Substitutions in a minibinder against a ParB family partition protein

The surface covered by the binder lay at the C-terminal end of a ParB/RepB/Spo0J family partition protein from Actinomycetota, where two strands and their connecting loop sit between helices. The binder had 79 residues, forming two helices and two strands.

Target sequence: MAPSERGAGRGLGALIPTGGQVGGGYREIAVASIVPNTHQPRSSFEEEPLDALADSIGRLGVLQPVLVRQIEPDRFELIAGERRWRAAKRAGLQAIPALVRSAQDQESLEEALVENLHREDLNPLEEAAAYLQLQQDFGLTQQAVATRVGRSRAAVTNATRLLQLPGEVQELIAARRLSAGHGRALAGVADASEQLSLARQVVGEGWSVRQLEEHLRSPGAAPEAGGASAAPKQVRQPDEAPSGAVASESALLELENLLAEYLSTTVRVEIGERKGRLTVEFADLDDLERIYHLVTR

Starting binder: MSEREREREEIAEGLKEFLYEMLEEILESSGLPDTVITLDMRVHEDNSYTITIEFEPPEESDAVLDFAYFLVAAIKKNR

Here is the predicted structure of the unmutated complex.
Amino acid sequence: MAPSERGAGRGLGALIPTGGQVGGGYREIAVASIVPNTHQPRSSFEEEPLDALADSIGRLGVLQPVLVRQIEPDRFELIAGERRWRAAKRAGLQAIPALVRSAQDQESLEEALVENLHREDLNPLEEAAAYLQLQQDFGLTQQAVATRVGRSRAAVTNATRLLQLPGEVQELIAARRLSAGHGRALAGVADASEQLSLARQVVGEGWSVRQLEEHLRSPGAAPEAGGASAAPKQVRQPDEAPSGAVASESALLELENLLAEYLSTTVRVEIGERKGRLTVEFADLDDLERIYHLVTR
Amino acid sequence: MSEREREREEIAEGLKEFLYEMLEEILESSGLPDTVITLDMRVHEDNSYTITIEFEPPEESDAVLDFAYFLVAAIKKNR
């Protein structure tokens, strides 16, 4: 049975039992175990901007790990990220993500951050923050980040744009009320108050990313009014296969077999003239969790 | 009440979001215009689950098949 931090004051479904098991020097460490670097003269400029950062951190958590070095088994000295650490303290967080530099070189810490990107519980904002940290703290270009993490340059660029959205919109993305795709479409809107208004409308009316994109191309046109995104009729018509020509029966059987073997479960693919349907069956929660981890590897 | 049921829904919702984001990436790379995707998850009385993904490209049935092949290729690449 995998241990879980669910319900341990976080209140929400963190399924990963420990925060420090991502390779290398990446760890969740206690805020109280961190001491500031006393040799940095940063005495006079932190008070006012810190409140806004603390509000953001209280809502989203610390997205970019702080950089620390370990000075004792339970004591770490800050190398970078003092504003994030102070804001996390002000927000009342007990622990924050950290990259711990002990005797390792920068390449080893960079590798730990890249390995952290493979976590199953990473939301789009955390992913974006990791890309930004690779650029800012490790000096990689966006192309080098893309190569290192196995994504297109466009995907890296689009992910980091999510961090520019209003805090309330970012909260909706973190809560999975908006997808990363919704966030990418909203990032193209110049006015922040319009971004927020559209985000609320997308959530309230259940728009797909396609519907949002169509709205942005033609603001006066209603989204496709067919209710295609969430029509309950699809649930009511469970056995109505898409009618019309089947593209190739043997190709569909091969597709079904490949997916079923890969997922180790029952997969049914129905392709008609106008729509296709992919159905995956799961025996129970353990089967669903197994397949989730398999797909996200 | 059931904490087990709450965990089940949270994991299912996480998988639903992941599948939706993966499908969005595939659609963006595929060049399939105006594809409507509906993703639904059903919990059955025996505690089994069904995830149904419907996609409705405008007029080309090959677009639906092309999407299915992109999905298989993406799955194989992540092995």

All structures and outcomes were computed, not measured, and reflect a model's assessment of the interface. Each round made substitutions in the best binder so far, called the baseline. The starting design served first, although it had no reliably predicted binding mode.

Round 1 combined E56K in the second strand, S61N in the following loop and L71M in the second helix, and ranked worse. Neither design could be placed with confidence, so no contacts explained the difference.

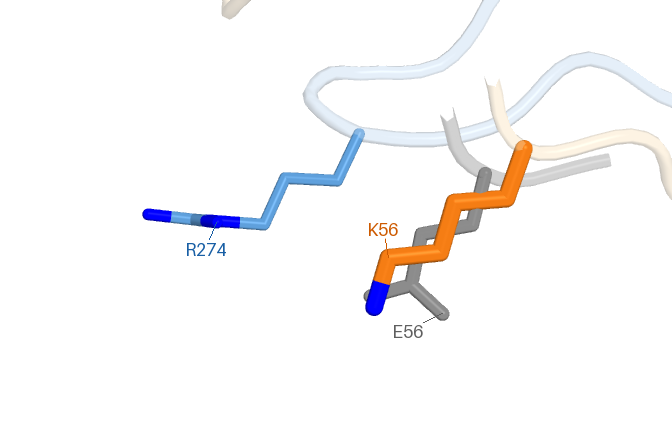
E56K near target Arg274, with the old side chain in gray, the new one in orange and target residues in blue. Throughout, dashed lines are the polar contacts of just the one model drawn; the text counts only contacts that most of the models share.

Round 2 paired E54L in the second strand with V72S in the second helix and underperformed in silico. Placement was again too uncertain to interpret, and the starting design remained the baseline.

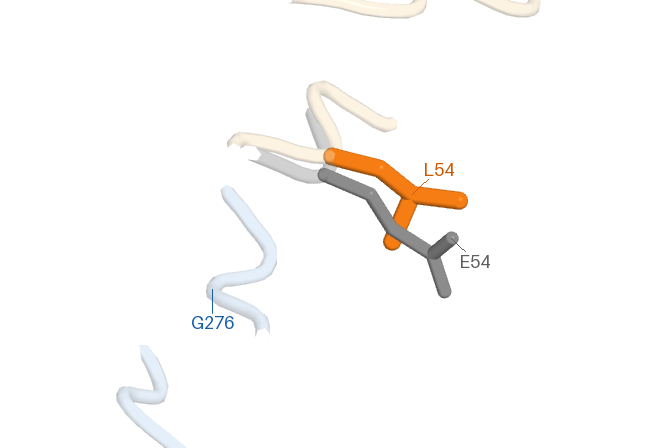
E54L near target Gly276.

In round 3, E7R, E54L and F55W ranked far better and were carried forward. A defined complex emerged. Binder Trp55 formed a backbone hydrogen bond with target Gly276 and rested against Gly276, Arg277 and Leu278, while binder Leu54 lay along target Arg277. Binder Arg7, in the first helix, had no persistent contact. The broad indole may have anchored the strand pairing, although its contribution was not isolated.

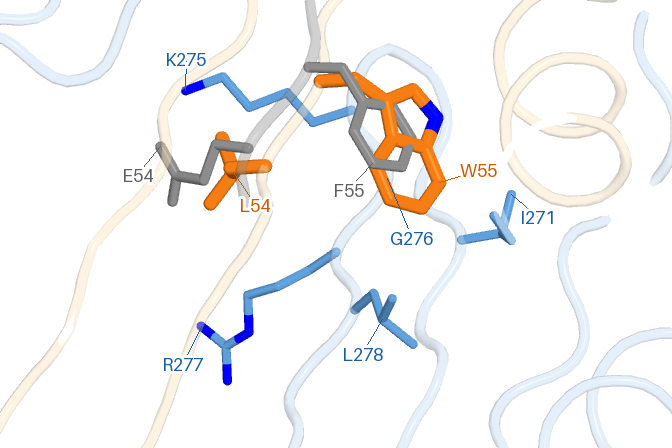
F55W and E54L beside target Ile271 and Lys275 through Leu278.

The round 4 substitutions, E17Y, D34W and K76M, were computed to be strongly unfavorable. The complex was no longer reliably placed. Of the replaced residues, only Lys76 in the second helix had consistently touched the target, at Tyr262. Losing that charged side chain may have mattered, as may exposing new aromatic groups elsewhere.

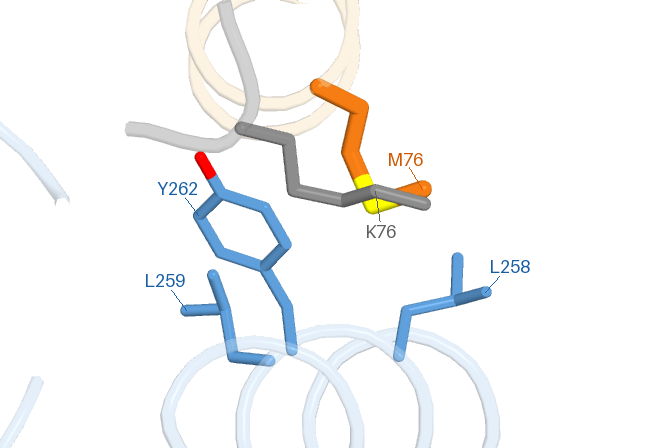
K76M near target Leu258, Leu259 and Tyr262.

Round 5 introduced Y20M, D34E and Y49A, which together were expected to reduce affinity greatly. Tyr49, in the binder's second strand, had covered target Phe282, Asp284, Leu285 and Leu288. Alanine kept the backbone hydrogen bond but touched only Phe282, suggesting that a large ring was needed to cover this patch. Binder Met20 lost a faint contact with target Ser152, and Glu34 made none.

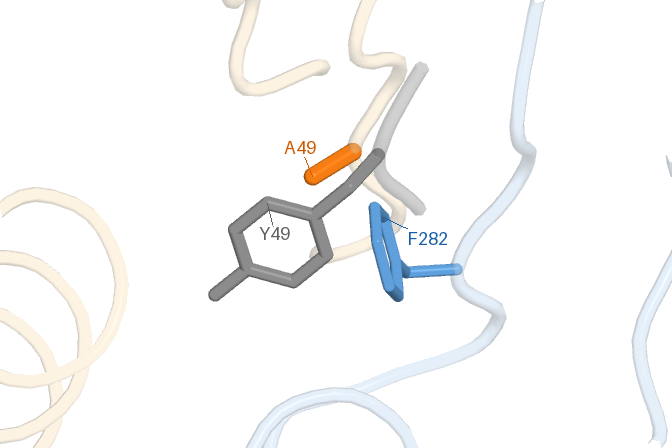
Y49A beside target Phe282.

With L15G, E24Q and L54F, round 6 ranked far worse. Leu15 in the binder's first helix had nestled against target Leu288 and Tyr292, which glycine only grazed. Removing a hydrophobic side chain while loosening the helix was a plausible cause. Binder Gln24 also lost contact with target Ser152, whereas Phe54 still reached target Arg277.

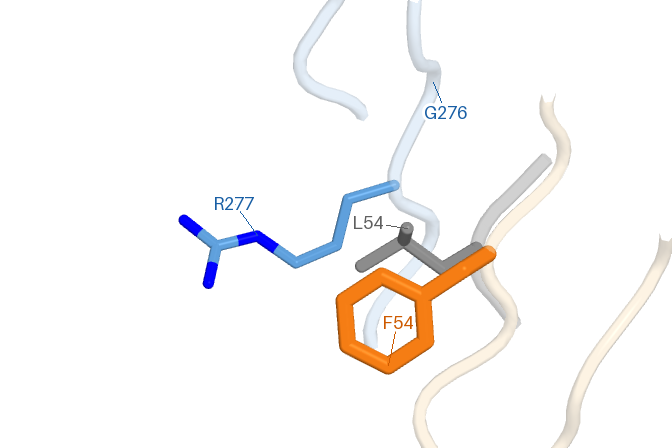
L54F beside target Gly276 and Arg277.

Round 7 tested Y20L, R42M and I75V and underperformed by a wide margin in silico. Binder Ile75, in the second helix, had met target Leu259 and Leu263; the shorter valine met Leu258 and Leu259. Binder Leu20 reached target Gly150 and Arg151, while Met42 stayed clear. The binder shifted and lost contacts with target Leu255, Leu278 and Leu288, which the new contacts apparently did not offset.

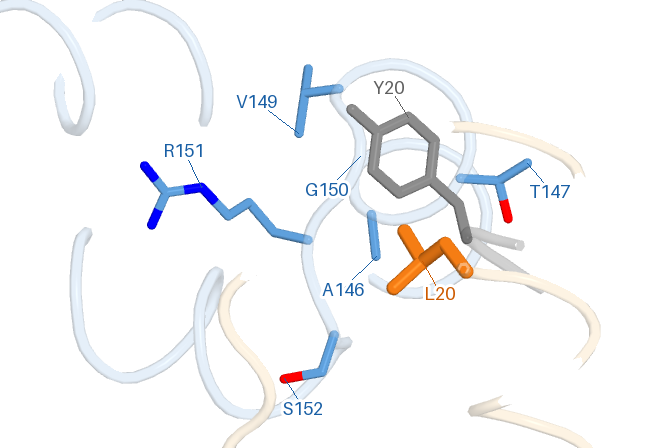
Y20L near target Val149, Gly150, Arg151 and Ser152.

I37V and Y69L, in round 8, were computed to be highly unfavorable. Binder Tyr69 in the second helix had leaned on target Leu255, but leucine merely brushed Ala251, perhaps lacking the ring's reach. Binder position 37 made no steady contact with either side chain.

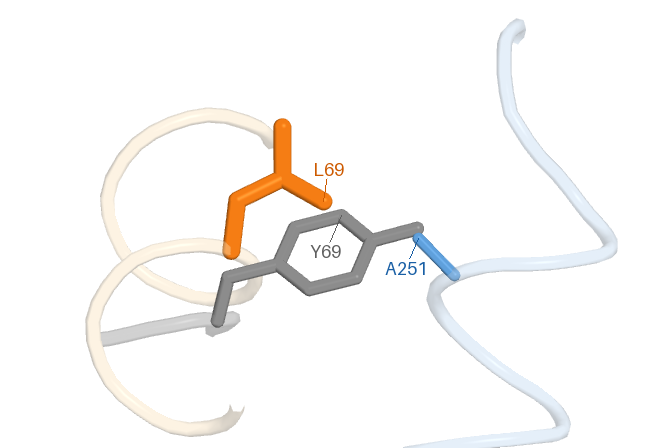
Y69L near target Ala251.

Round 9 combined Y20L with V64L and ranked worse. Leu64, in the binder's second helix, touched target Ile271, Arg274 and Lys275 just as valine had, and binder Leu20 met target Gly150. The extra bulk may have displaced the binder, which gained a salt bridge from its Lys76 to target Glu254 but lost packing against Leu255, Leu278 and Leu288.

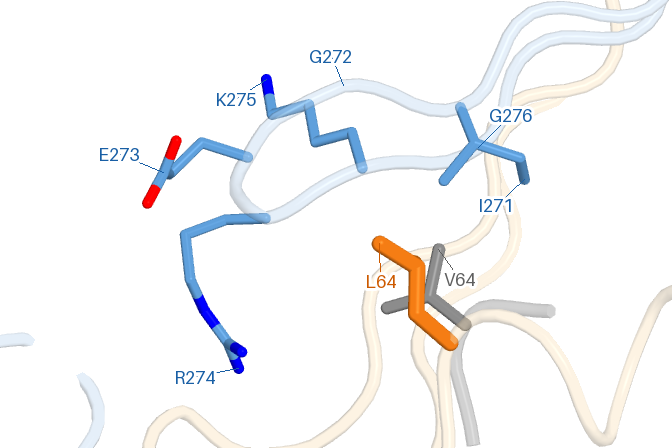
V64L beside target Ile271 through Gly276.

In round 10, P57V and L71I outperformed the baseline in silico and replaced it. Binder Pro57, just past the second strand, had only skimmed target Arg274. Valine packed against it and formed a backbone hydrogen bond, and binder Glu56 joined the contact. Unlike proline, valine has a backbone NH to donate, which may have extended the pairing. Binder Ile71 touched target Leu278 less than leucine had.

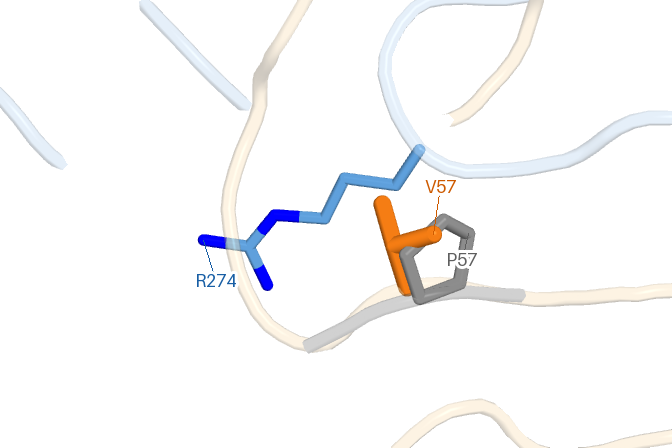
P57V beside target Arg274.

Round 11 brought T38Y, R42D and W55L, predicted to reduce affinity sharply. No dependable binding mode remained. Binder Thr38 and Arg42, in the first strand, had lacked steady contacts, whereas Trp55 had spanned target Ile271 and Gly276 through Leu278. Loss of the indole was therefore the likeliest explanation.

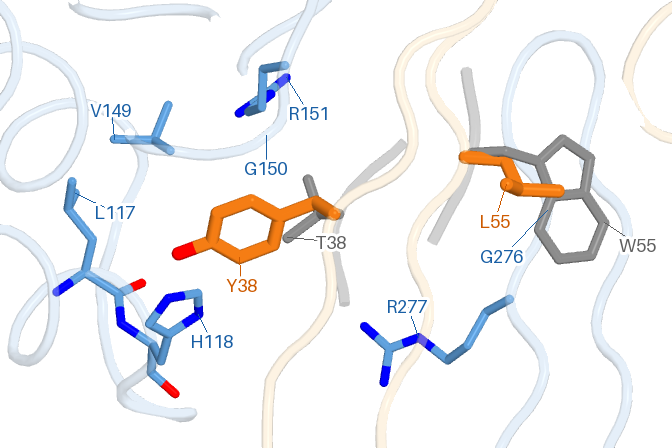
W55L and T38Y with target Leu117, His118, Val149 through Arg151, Gly276 and Arg277.

The round 12 set, I53V, L65A and R79W, ranked far worse. Binder Val53 kept its backbone bond to target Leu278, and the terminal Trp79 spread over target Tyr262, Leu263, Leu294 and Val295, where arginine had made only glancing contacts. However, binder Leu65 had packed against target Ala251 and Ile271, and alanine scarcely reached Ile271. That loss may have outweighed the gains.

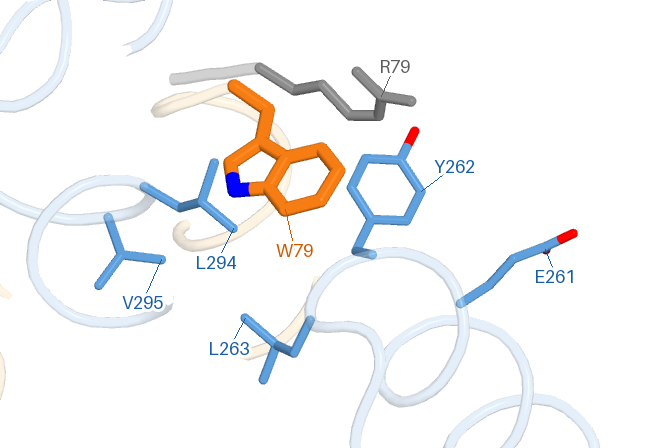
R79W near target Tyr262, Leu263, Leu294 and Val295.

E60W and L65I, in round 13, underperformed markedly in silico. Tryptophan removed a like-charge approach between binder Glu60 and target Glu273, but gave up contact with Arg274. Binder Ile65 lost target Ala251 and only grazed Ile271. Together with round 12, this suggested that leucine's shape mattered at position 65.

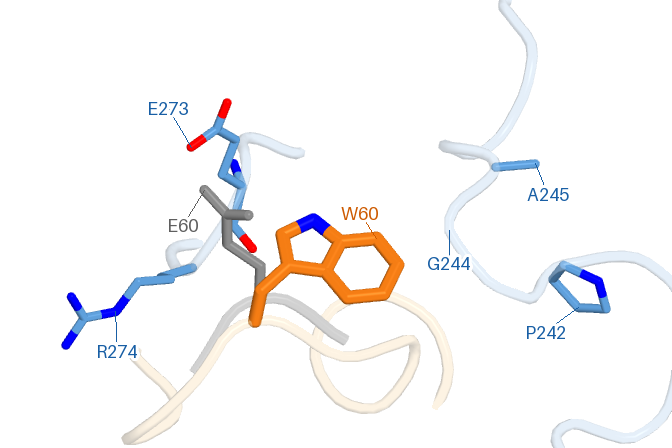
E60W near target Glu273 and Arg274.

Round 14 paired F18K with L39M and was computed to be unfavorable. Lys18 in the binder's first helix still touched target Val295 and Thr296, but a charged side chain probably suited this largely nonpolar spot less than phenylalanine. Binder Met39 stayed off the target, and the second helix lost some packing against target Leu255 and Leu259.

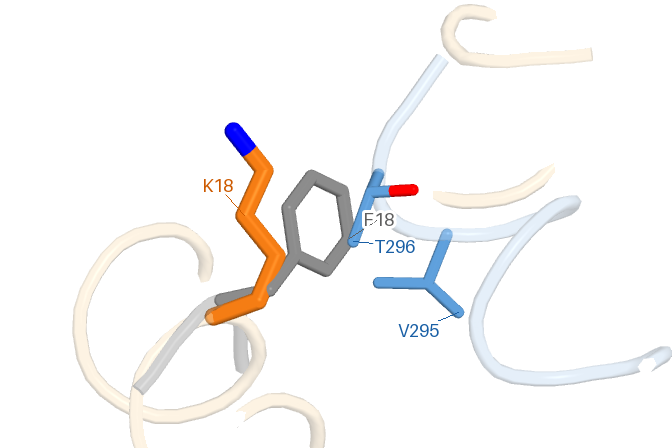
F18K beside target Val295 and Thr296.

In round 15, T38F, V72S and K76R were expected to enhance affinity and formed the new baseline. Binder Arg76 reached target Leu258 as well as Tyr262, perhaps through its longer, flat-ended side chain. Binder Ser72 kept target Leu259 but released Leu255, and Phe38 had no steady contact. As the binder shifted, its Ile75 gained target Leu263 and its Arg79 formed a backbone bond with target Arg297. V72S had also featured in round 2, so its own value remained unclear.

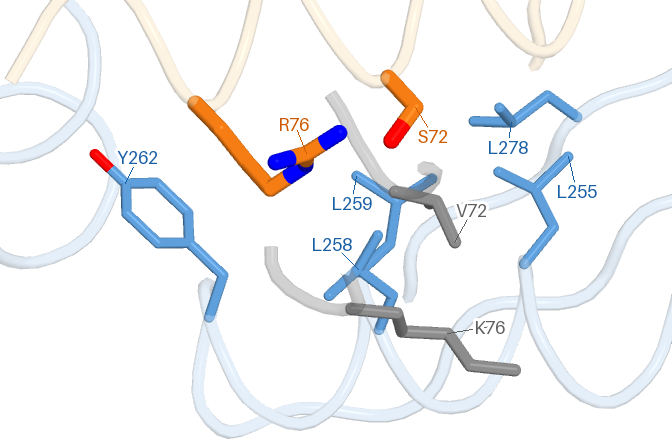
V72S and K76R near target Leu255, Leu258, Leu259 and Tyr262.

Round 16 applied H44Y, V64L and A68V and ranked far worse. The complex could not be confidently modelled. Binder His44 had lain off the interface, but Val64 and Ala68 both faced target Ile271, with Ala68 also lightly touching Leu255 and Val269. Enlarging both may have crowded the helix.

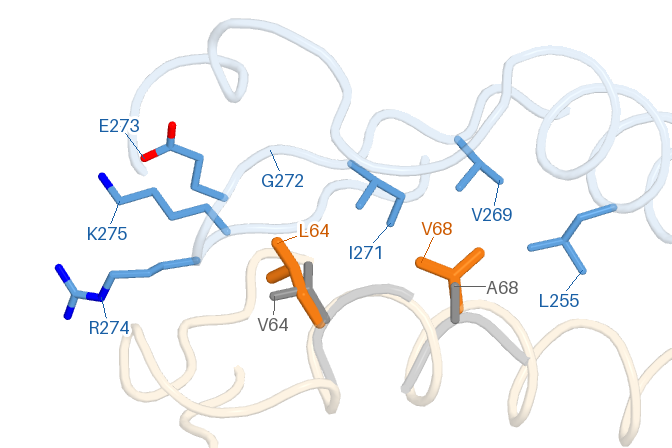
V64L and A68V near target Leu255, Val269, Ile271 and Arg274.

E13D, E21D and A68V, in round 17, were computed to be strongly unfavorable. Placement again became uncertain. Neither binder glutamate had steadily contacted the target, although aspartates could have weakened the first helix. The recurrence of A68V suggested, without proving, that position 68 had little spare room.

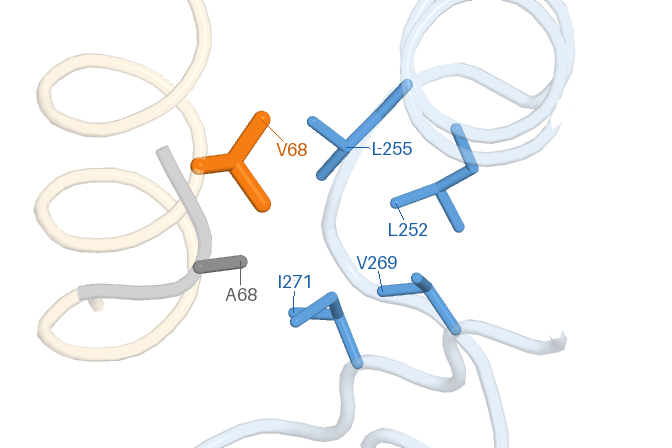
A68V near target Leu252, Leu255, Val269 and Ile271.

The round 15 design was the best overall, ranking far better than the start with a confidently predicted interface. It carried E7R, T38F, E54L, F55W, P57V, L71I, V72S and K76R.

Final binder: MSERERRREEIAEGLKEFLYEMLEEILESSGLPDTVIFLDMRVHEDNSYTITILWEVPEESDAVLDFAYFISAAIRKNR

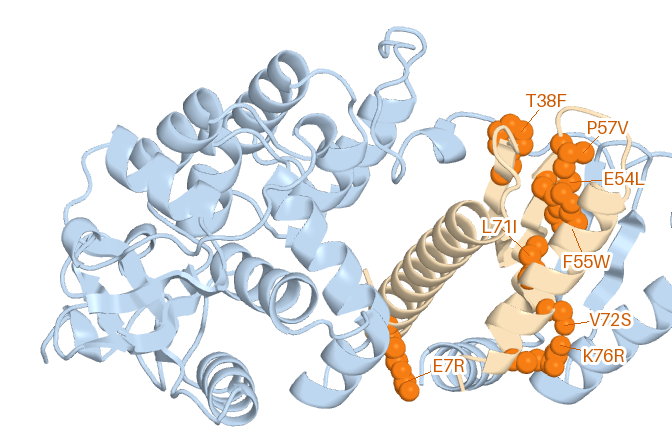
The final complex, with the target in pale blue, the binder in pale orange and side chains differing from the start as orange spheres.

The predictions favored a binder strand paired with the target's exposed strand, through backbone bonds from binder positions 49, 51, 53, 55 and 57 to target Phe282, Val280, Leu278, Gly276 and Arg274, respectively. Large aromatics suited binder positions 49 and 55, and valine was preferred to proline at 57. In the final model, salt bridges joined binder Glu56 to target Arg274 and binder Arg7 to target Glu289.

Both binder helices supplied hydrophobic cover. Ile11, Leu15 and Phe18 faced the target helix bearing Leu288, Tyr292 and Val295. Val64 and Leu65 met target Ile271, while binder Tyr69, Ile75 and Arg76 followed the target helix from Leu255 to Leu263. The predictions argued against trimming binder positions 15, 49, 55, 65, 69 or 75, charging position 18, or enlarging 64 or 68. Because every round combined substitutions, each of these preferences remained an inference.